# Redesigning an antibody against Wiskott-Aldrich syndrome protein

The starting design is an antibody Fv that sits on a largely helical segment of human Wiskott-Aldrich syndrome protein, mainly through its heavy-chain loops CDR-H1 and CDR-H2. Every structure and binding outcome here is computed, not measured.

Target: GHMSGFKHVSHVGWDPQNGFDVNNLDPDLRSLFSRAGISEAQLTDAETSKLIYDFIEDQGGLEAVRQEMRRQ

Starting design: VH: EVKLVESGEGLVKPGGSLKLSCAASGFQFFVYAMSWVRQTPEKRLDWVAYIQAILNRTYYADTVKGRFTISRDNARNTLYLQMSSLKSEDTAMYYCTRGGPQKRTRAFAVWGTGTTVTVSS VL: DIVMTQSQKFMSTSVGDRVSVTCKASQNVNNKVAWYQQKSGQSPKVVIYSASTRASGVPDRFTGSGSGTDFTLTISNVQSEDLAEYFCHQGYSNSWTFGGGTKLEIK

This is the structural model for those sequences.
């Protein structure tokens, strides 16, 4: 098990058909995607958003990405 | 087709500056780690700088730290290398390289055609 | 920095031979080794990554082996188009380093 500071296991909010929910996006992910130049169109596109999701999973999930962002 | 094209070649004097660009096409640039790798006249390959996909954390070879800056513009599909305080040992063919979309590959999977930097008096 | 050593600068061979190019890391790099082929006048091209995985389009006569500190690129049934310089490379650390290269020549 892992503890992320939530009552639930961390969830990135990605859906295979609709991409990321841009209206309810994790604030750390919003900041990251904005700085990386990732548009809302890319976040909601099925194919493109899957690449972004795969990146997050390759890092070890949302908490791993948060830790890397804090390291700067 | 996946393509990386470097530009910005130049002949500069020691202490000078030069900015290299790499235009990427044929793939979703923003999800790939990118690097600059150079090949000296003696044919030695030296990694120069690396920038992560999305997170954009940068790493530099010790020989260029404080003098070179790697950056990227994901909207323009372009990788940059700002070089300053150039030395004769910086003379090389500079290649733009693409990593894999996943961290575990950690190889330079795609290479551009290269652009020449010459530093001499 | 992790030093990657290719002890042979030149190797001579004939078409049809089997050759092995070796590379030694100064410390454990797990399987984070790639091999690059560079033909005269061309950019390097990855042929093996993760120590033993062939890159797309690379003939199966190219095999990579090893882990930890000792790595080998083996070319079976060498063809004239395999004449090139071969470089090993570690991606284990965030200070990627290359071996000095091994030039494969035909007699």

HC and LC mark the heavy and light chains, each numbered sequentially. In CDR-H1, HC Q28 hydrogen-bonds to target T48, while HC F30 and V31 cover target I38, T48, L51 and I52. In CDR-H2, HC A53, I54 and L55 gather around target F55, and HC R57 forms a salt bridge with target E68.

Each round changes the running best, initially this design, and is judged against it.

## Round 1: HC Q28T and HC A53W

Predicted binding is far weaker with this pair. HC Q28 had bonded to target T48 and HC A53 had rested against target F55, but the variant has no reliable pose. Threonine may be too short or tryptophan too bulky, and neither is kept.

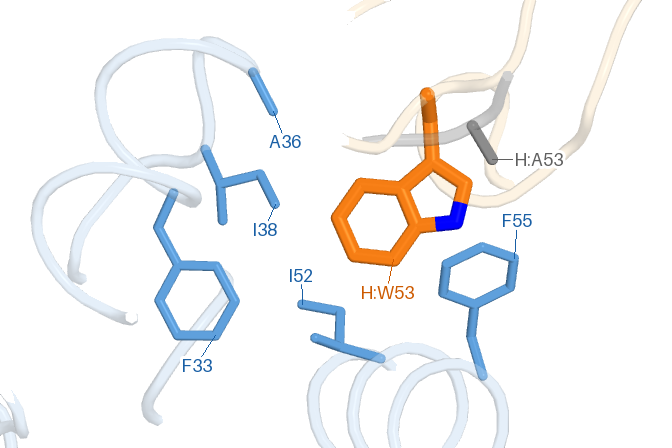
HC A53W near target I38, I52 and F55, with the old side chain gray, the new one orange and target residues blue. Dashes in these pictures mark polar contacts in a single prediction; some don't hold up in repeat predictions, and the text doesn't count them.

## Round 2: HC F30K and HC R57V

The modelled interaction gets stronger, making this the running best. HC K30 trades phenylalanine's hydrophobic contacts with target T48 and I52 for a place along G37, I38 and Q42, hydrogen-bonding to the G37 backbone. An exposed loop backbone plausibly suits lysine's amino group. HC V57 touches target E68 without the salt bridge, but also without arginine's like charge beside target R71.

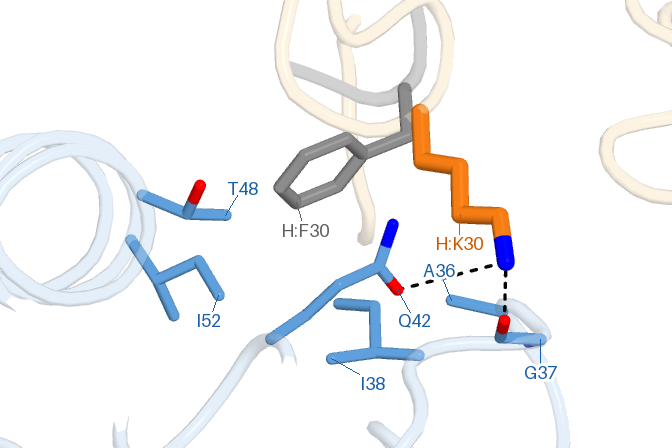
HC F30K beside target G37, I38 and Q42.

## Round 3: HC Q28N and HC L55Q

This variant is expected to be a much weaker binder and is dropped. HC Q28 had bonded to target Q42, and HC L55 had nestled among target L32, F55 and V65. No trustworthy pose emerges, so shortened reach at HC 28 and a polar amide in hydrophobic surroundings remain only possible causes.

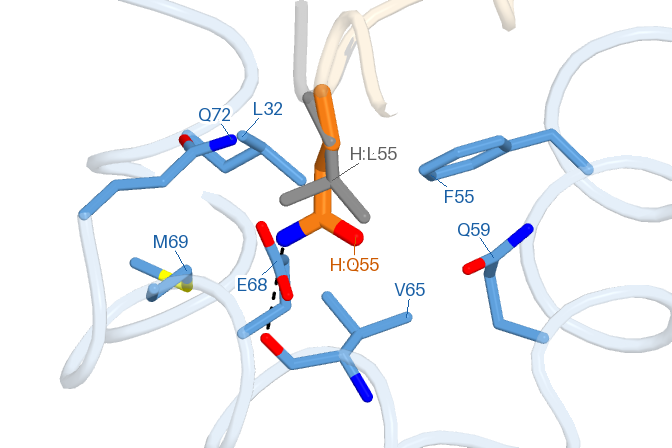
HC L55Q among target L32, F55, V65 and E68.

## Round 4: HC Y32S and HC L55H

These changes are expected to hurt and are discarded. Serine only grazes target L51, where tyrosine had packed. Histidine retains most of leucine's neighbours and hydrogen-bonds to target Q59, but HC K30 loses its packing. The new bond apparently cannot offset the lost nonpolar contact.

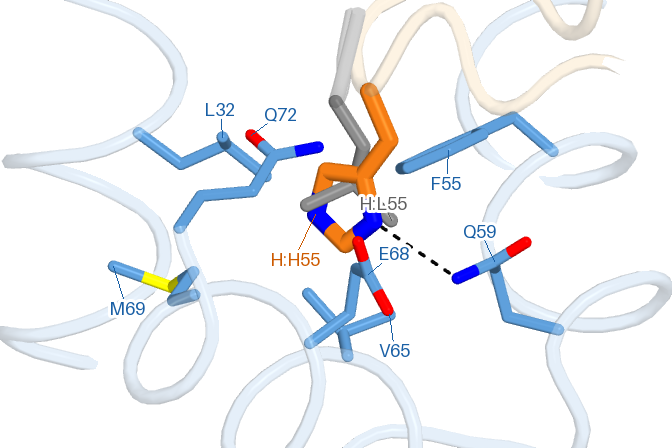
HC L55H with target L32, F55 and Q59.

## Round 5: HC Q52N and HC V57H

Predicted binding becomes far weaker, so the running best stands. In CDR-H2, asparagine settles against target F55, which glutamine only brushed, and histidine adds a hydrogen bond to target E68. However, the HC L55 backbone loses its bond to target Q72, and framework HC N74 its bond to target A36. The local gains may come at the price of a shifted fit.

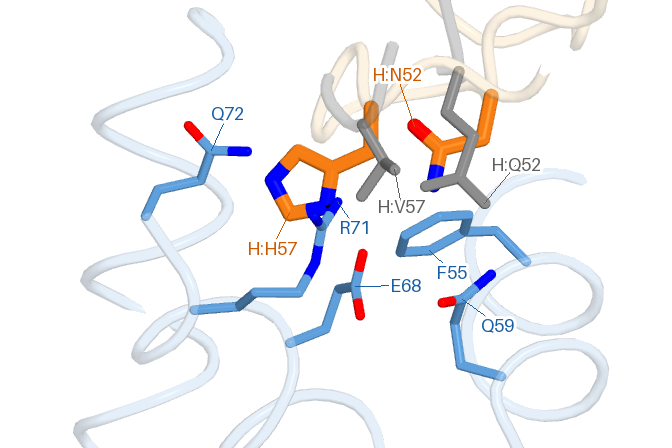
HC V57H and HC Q52N near target F55, E68 and Q72.

## Round 6: HC V31L and HC T105L

Together these are expected to help, and both carry forward. HC L31 keeps valine's contacts with target L51 and I52 and also reaches I38, although HC K30 loses its packing. HC 105, in CDR-H3, makes no stable contact before or after. Fuller coverage of the hydrophobic patch is a likely, though unisolated, explanation.

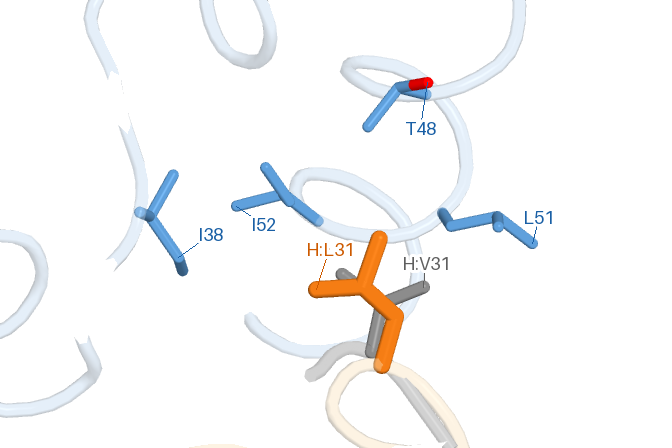
HC V31L against target I38, L51 and I52.

## Round 7: HC A33I and HC Q102G

The modelled interaction gets stronger, giving a new running best. HC I33 just reaches target D58, whereas alanine had no stable contact. HC 102 exchanges a glancing touch on target D58 for a backbone hydrogen bond to D54, perhaps because glycine lets CDR-H3 approach closely.

HC Q52 now bonds to target D58, and HC L105 lies against it. Losses include the HC R104 salt bridge to target D54 and the HC L31 contact with target I38.

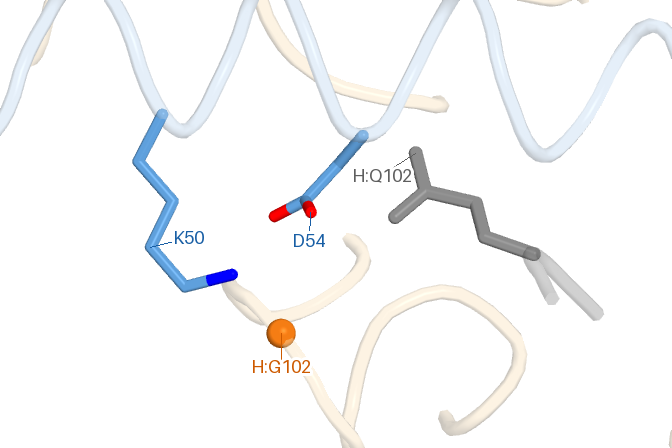
HC Q102G near target K50 and D54, with the old binder overlaid on the new pose.

## Round 8: HC Y32G and HC I54V

The result is expected to be a far weaker binder and is set aside. Glycine abandons tyrosine's contact with target L51. Valine, one carbon smaller than isoleucine, still meets target L32 and F55 but misses I38 and I52. Both changes uncover hydrophobic surface, which probably explains the drop.

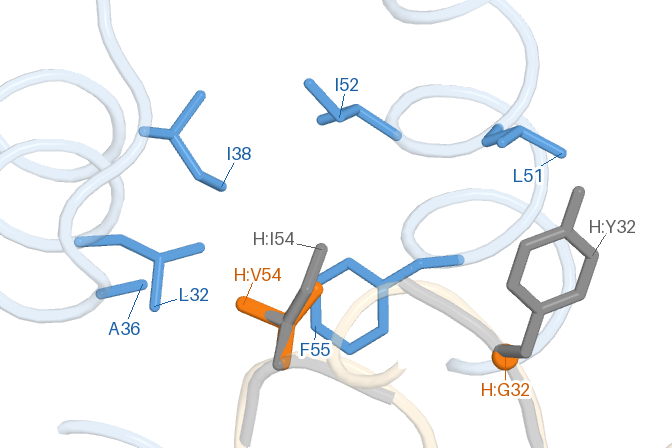
HC I54V and HC Y32G beside target L32, I38, L51, I52 and F55.

## Round 9: HC V57R and LC N30G

Predicted binding is essentially unchanged, and the running best stays. Arginine restores the salt bridge to target E68 but again lies near the positive target R71, so attraction and repulsion may cancel. LC 30, in CDR-L1, has no lasting target contact either way.

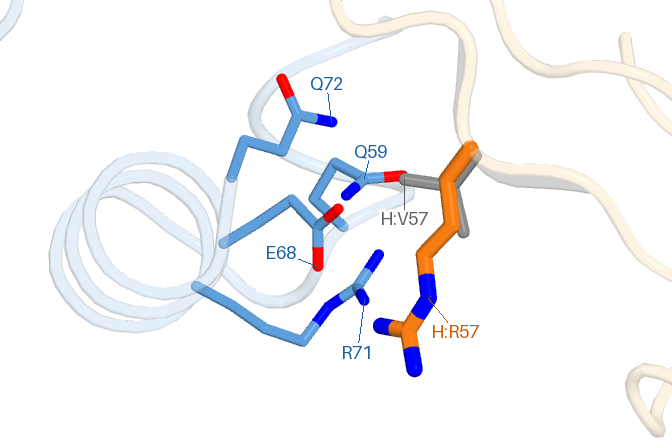
HC V57R near target E68 and R71.

## Round 10: HC V57R and LC T53S

The modelled interaction holds about level, so neither change is adopted. Arginine meets the same mixed charges, while LC 53, in CDR-L2, makes no stable contact as either residue. A salt bridge seems to offer little over valine here.

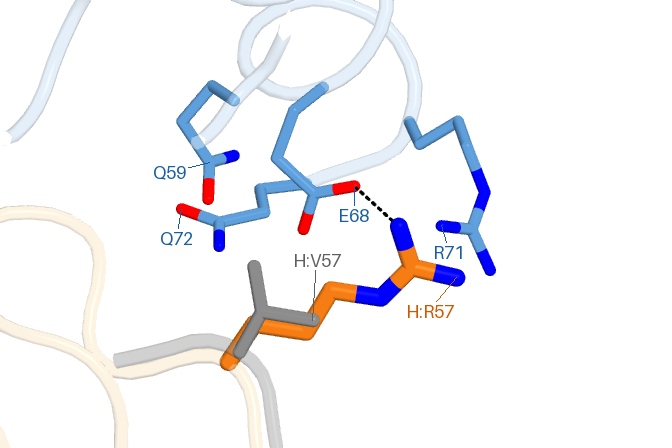
HC V57R with target Q59, E68, R71 and Q72.

## Round 11: HC I54V and HC L105F

This pairing is expected to hurt and is not kept. Valine again loses target I38 and I52, while phenylalanine fails to hold leucine's contact with target D58. The recurring loss suggests that HC 54 needs isoleucine's reach, although valine is never tested alone.

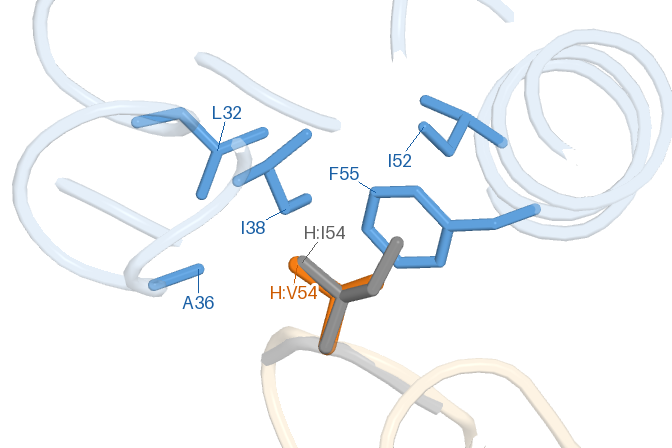
HC I54V facing target L32, I38, I52 and F55.

## Round 12: HC I33N and HC G102R

Predicted binding is weaker, leaving the running best in place. HC N33 skims target F55 instead of D58. HC R102 loses glycine's backbone bond to target D54 and finds no replacement, while HC Q52 and R106 lose their hydrogen bond and salt bridge to target D58. Adding positive charge near acids seems useless if the loop cannot position it.

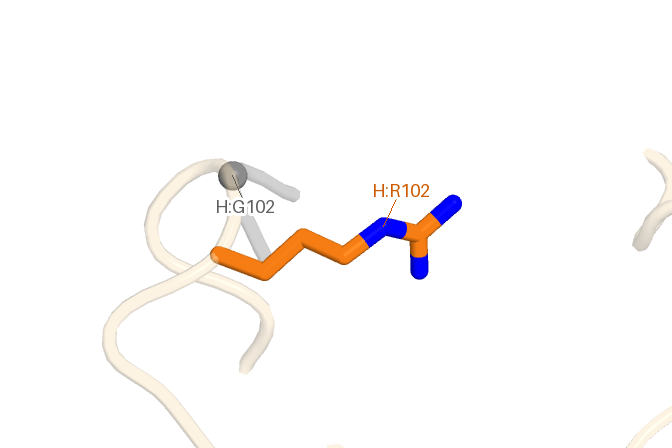
HC G102R, with the old binder overlaid on the new pose and no target residue near enough to draw.

## Round 13: HC L55F and HC R106M

The modelled interaction gets weaker, and both changes are dropped. Phenylalanine extends leucine's contacts to target Q59, V65 and M69, but neighbouring HC I54 loses target I38 and I52. Neutral methionine gives up the salt bridge to target D58, and the HC Q52 bond there disappears too. Broader packing apparently does not repay these losses.

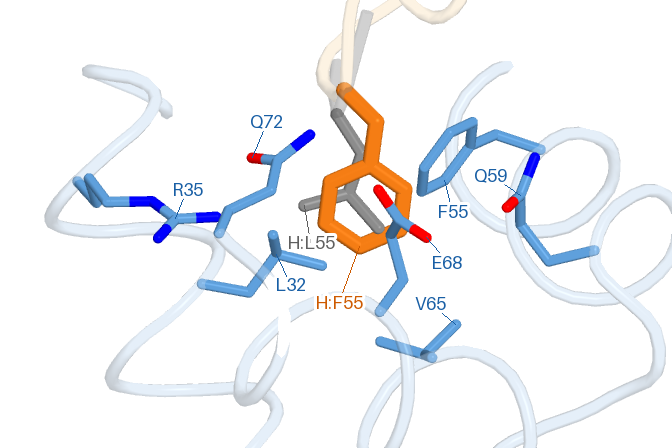
HC L55F among target L32, F55, Q59 and V65.

## Round 14: HC V57F and HC R106Y

These changes are expected to hurt badly and are not retained. Phenylalanine spreads beyond target E68 onto M69 and Q72, while tyrosine forfeits the salt bridge to target D58. The backbone bonds from HC L55 to target Q72 and from HC G102 to target D54 also vanish, suggesting that both loops are disturbed.

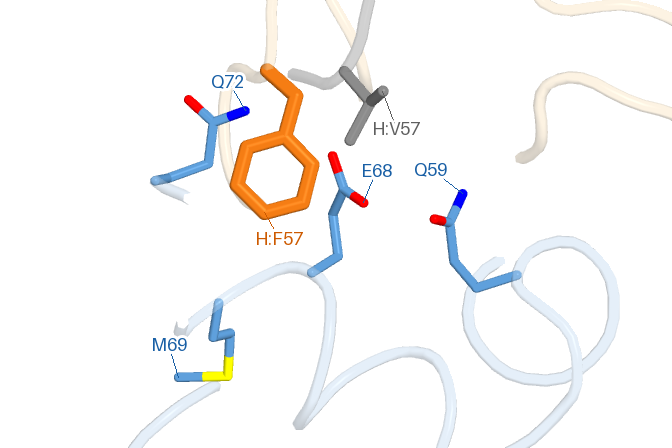
HC V57F against target E68, M69 and Q72.

## Round 15: HC L105I and LC S93T

This design is expected to be a weaker binder and is passed over. Isoleucine loses leucine's contact with target D58, and HC G102 loses its bond to target D54. LC 93, in CDR-L3, has no stable contact either way. Branching close to the backbone at HC 105 may alter the shape of CDR-H3.

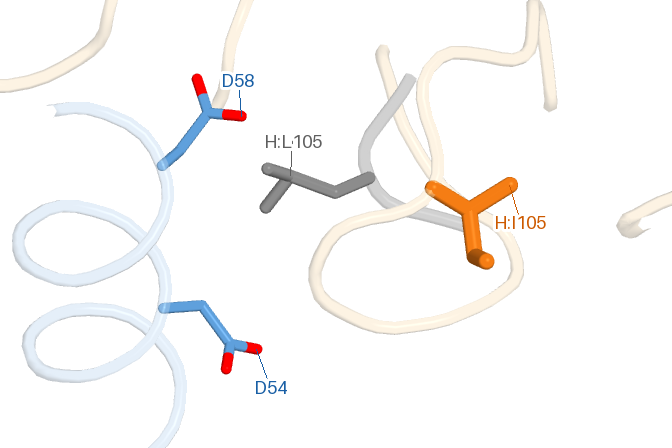
HC L105I near target D54 and D58.

## What this target wants from a binder

The overall best comes from round 7 and carries HC F30K, V31L, A33I, R57V, Q102G and T105L. Its predicted binding is far stronger than that of the start, with a confidently modelled interface.

Final design: VH: EVKLVESGEGLVKPGGSLKLSCAASGFQFKLYIMSWVRQTPEKRLDWVAYIQAILNVTYYADTVKGRFTISRDNARNTLYLQMSSLKSEDTAMYYCTRGGPGKRLRAFAVWGTGTTVTVSS VL: DIVMTQSQKFMSTSVGDRVSVTCKASQNVNNKVAWYQQKSGQSPKVVIYSASTRASGVPDRFTGSGSGTDFTLTISNVQSEDLAEYFCHQGYSNSWTFGGGTKLEIK

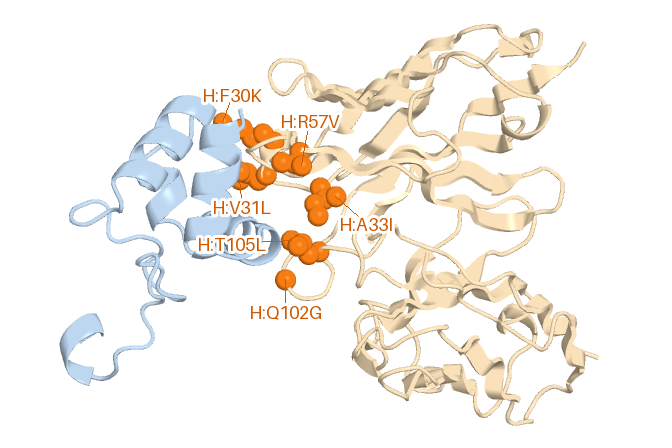
The final complex, with the target pale blue, the binder pale orange and side chains that differ from the start as orange spheres.

Because changes come in pairs, individual preferences are inferences. The predictions favor hydrophobic cover of target L32, I38, L51, I52 and F55, supplied by leucine at HC 31 and 55, tyrosine at HC 32 and isoleucine at HC 54. At the edge, they favor long polar side chains: HC Q28 for target Q42 and T48, and HC K30 for the backbone of target A36 and G37.

The acidic face appears to want well-placed partners. Glycine at HC 102 offers its backbone to target D54, while HC Q52, L105 and R106 meet target D58 with a hydrogen bond, packing and a positive charge. Valine and arginine serve about equally at HC 57.

The predictions argue against shrinking HC 28, 32 or 54, replacing leucine at HC 55 or 105, placing rings at HC 53 or 57, and removing the charge at HC 106. Above all, they disfavor new contacts that cost the existing hydrophobic cover or backbone hydrogen bonds.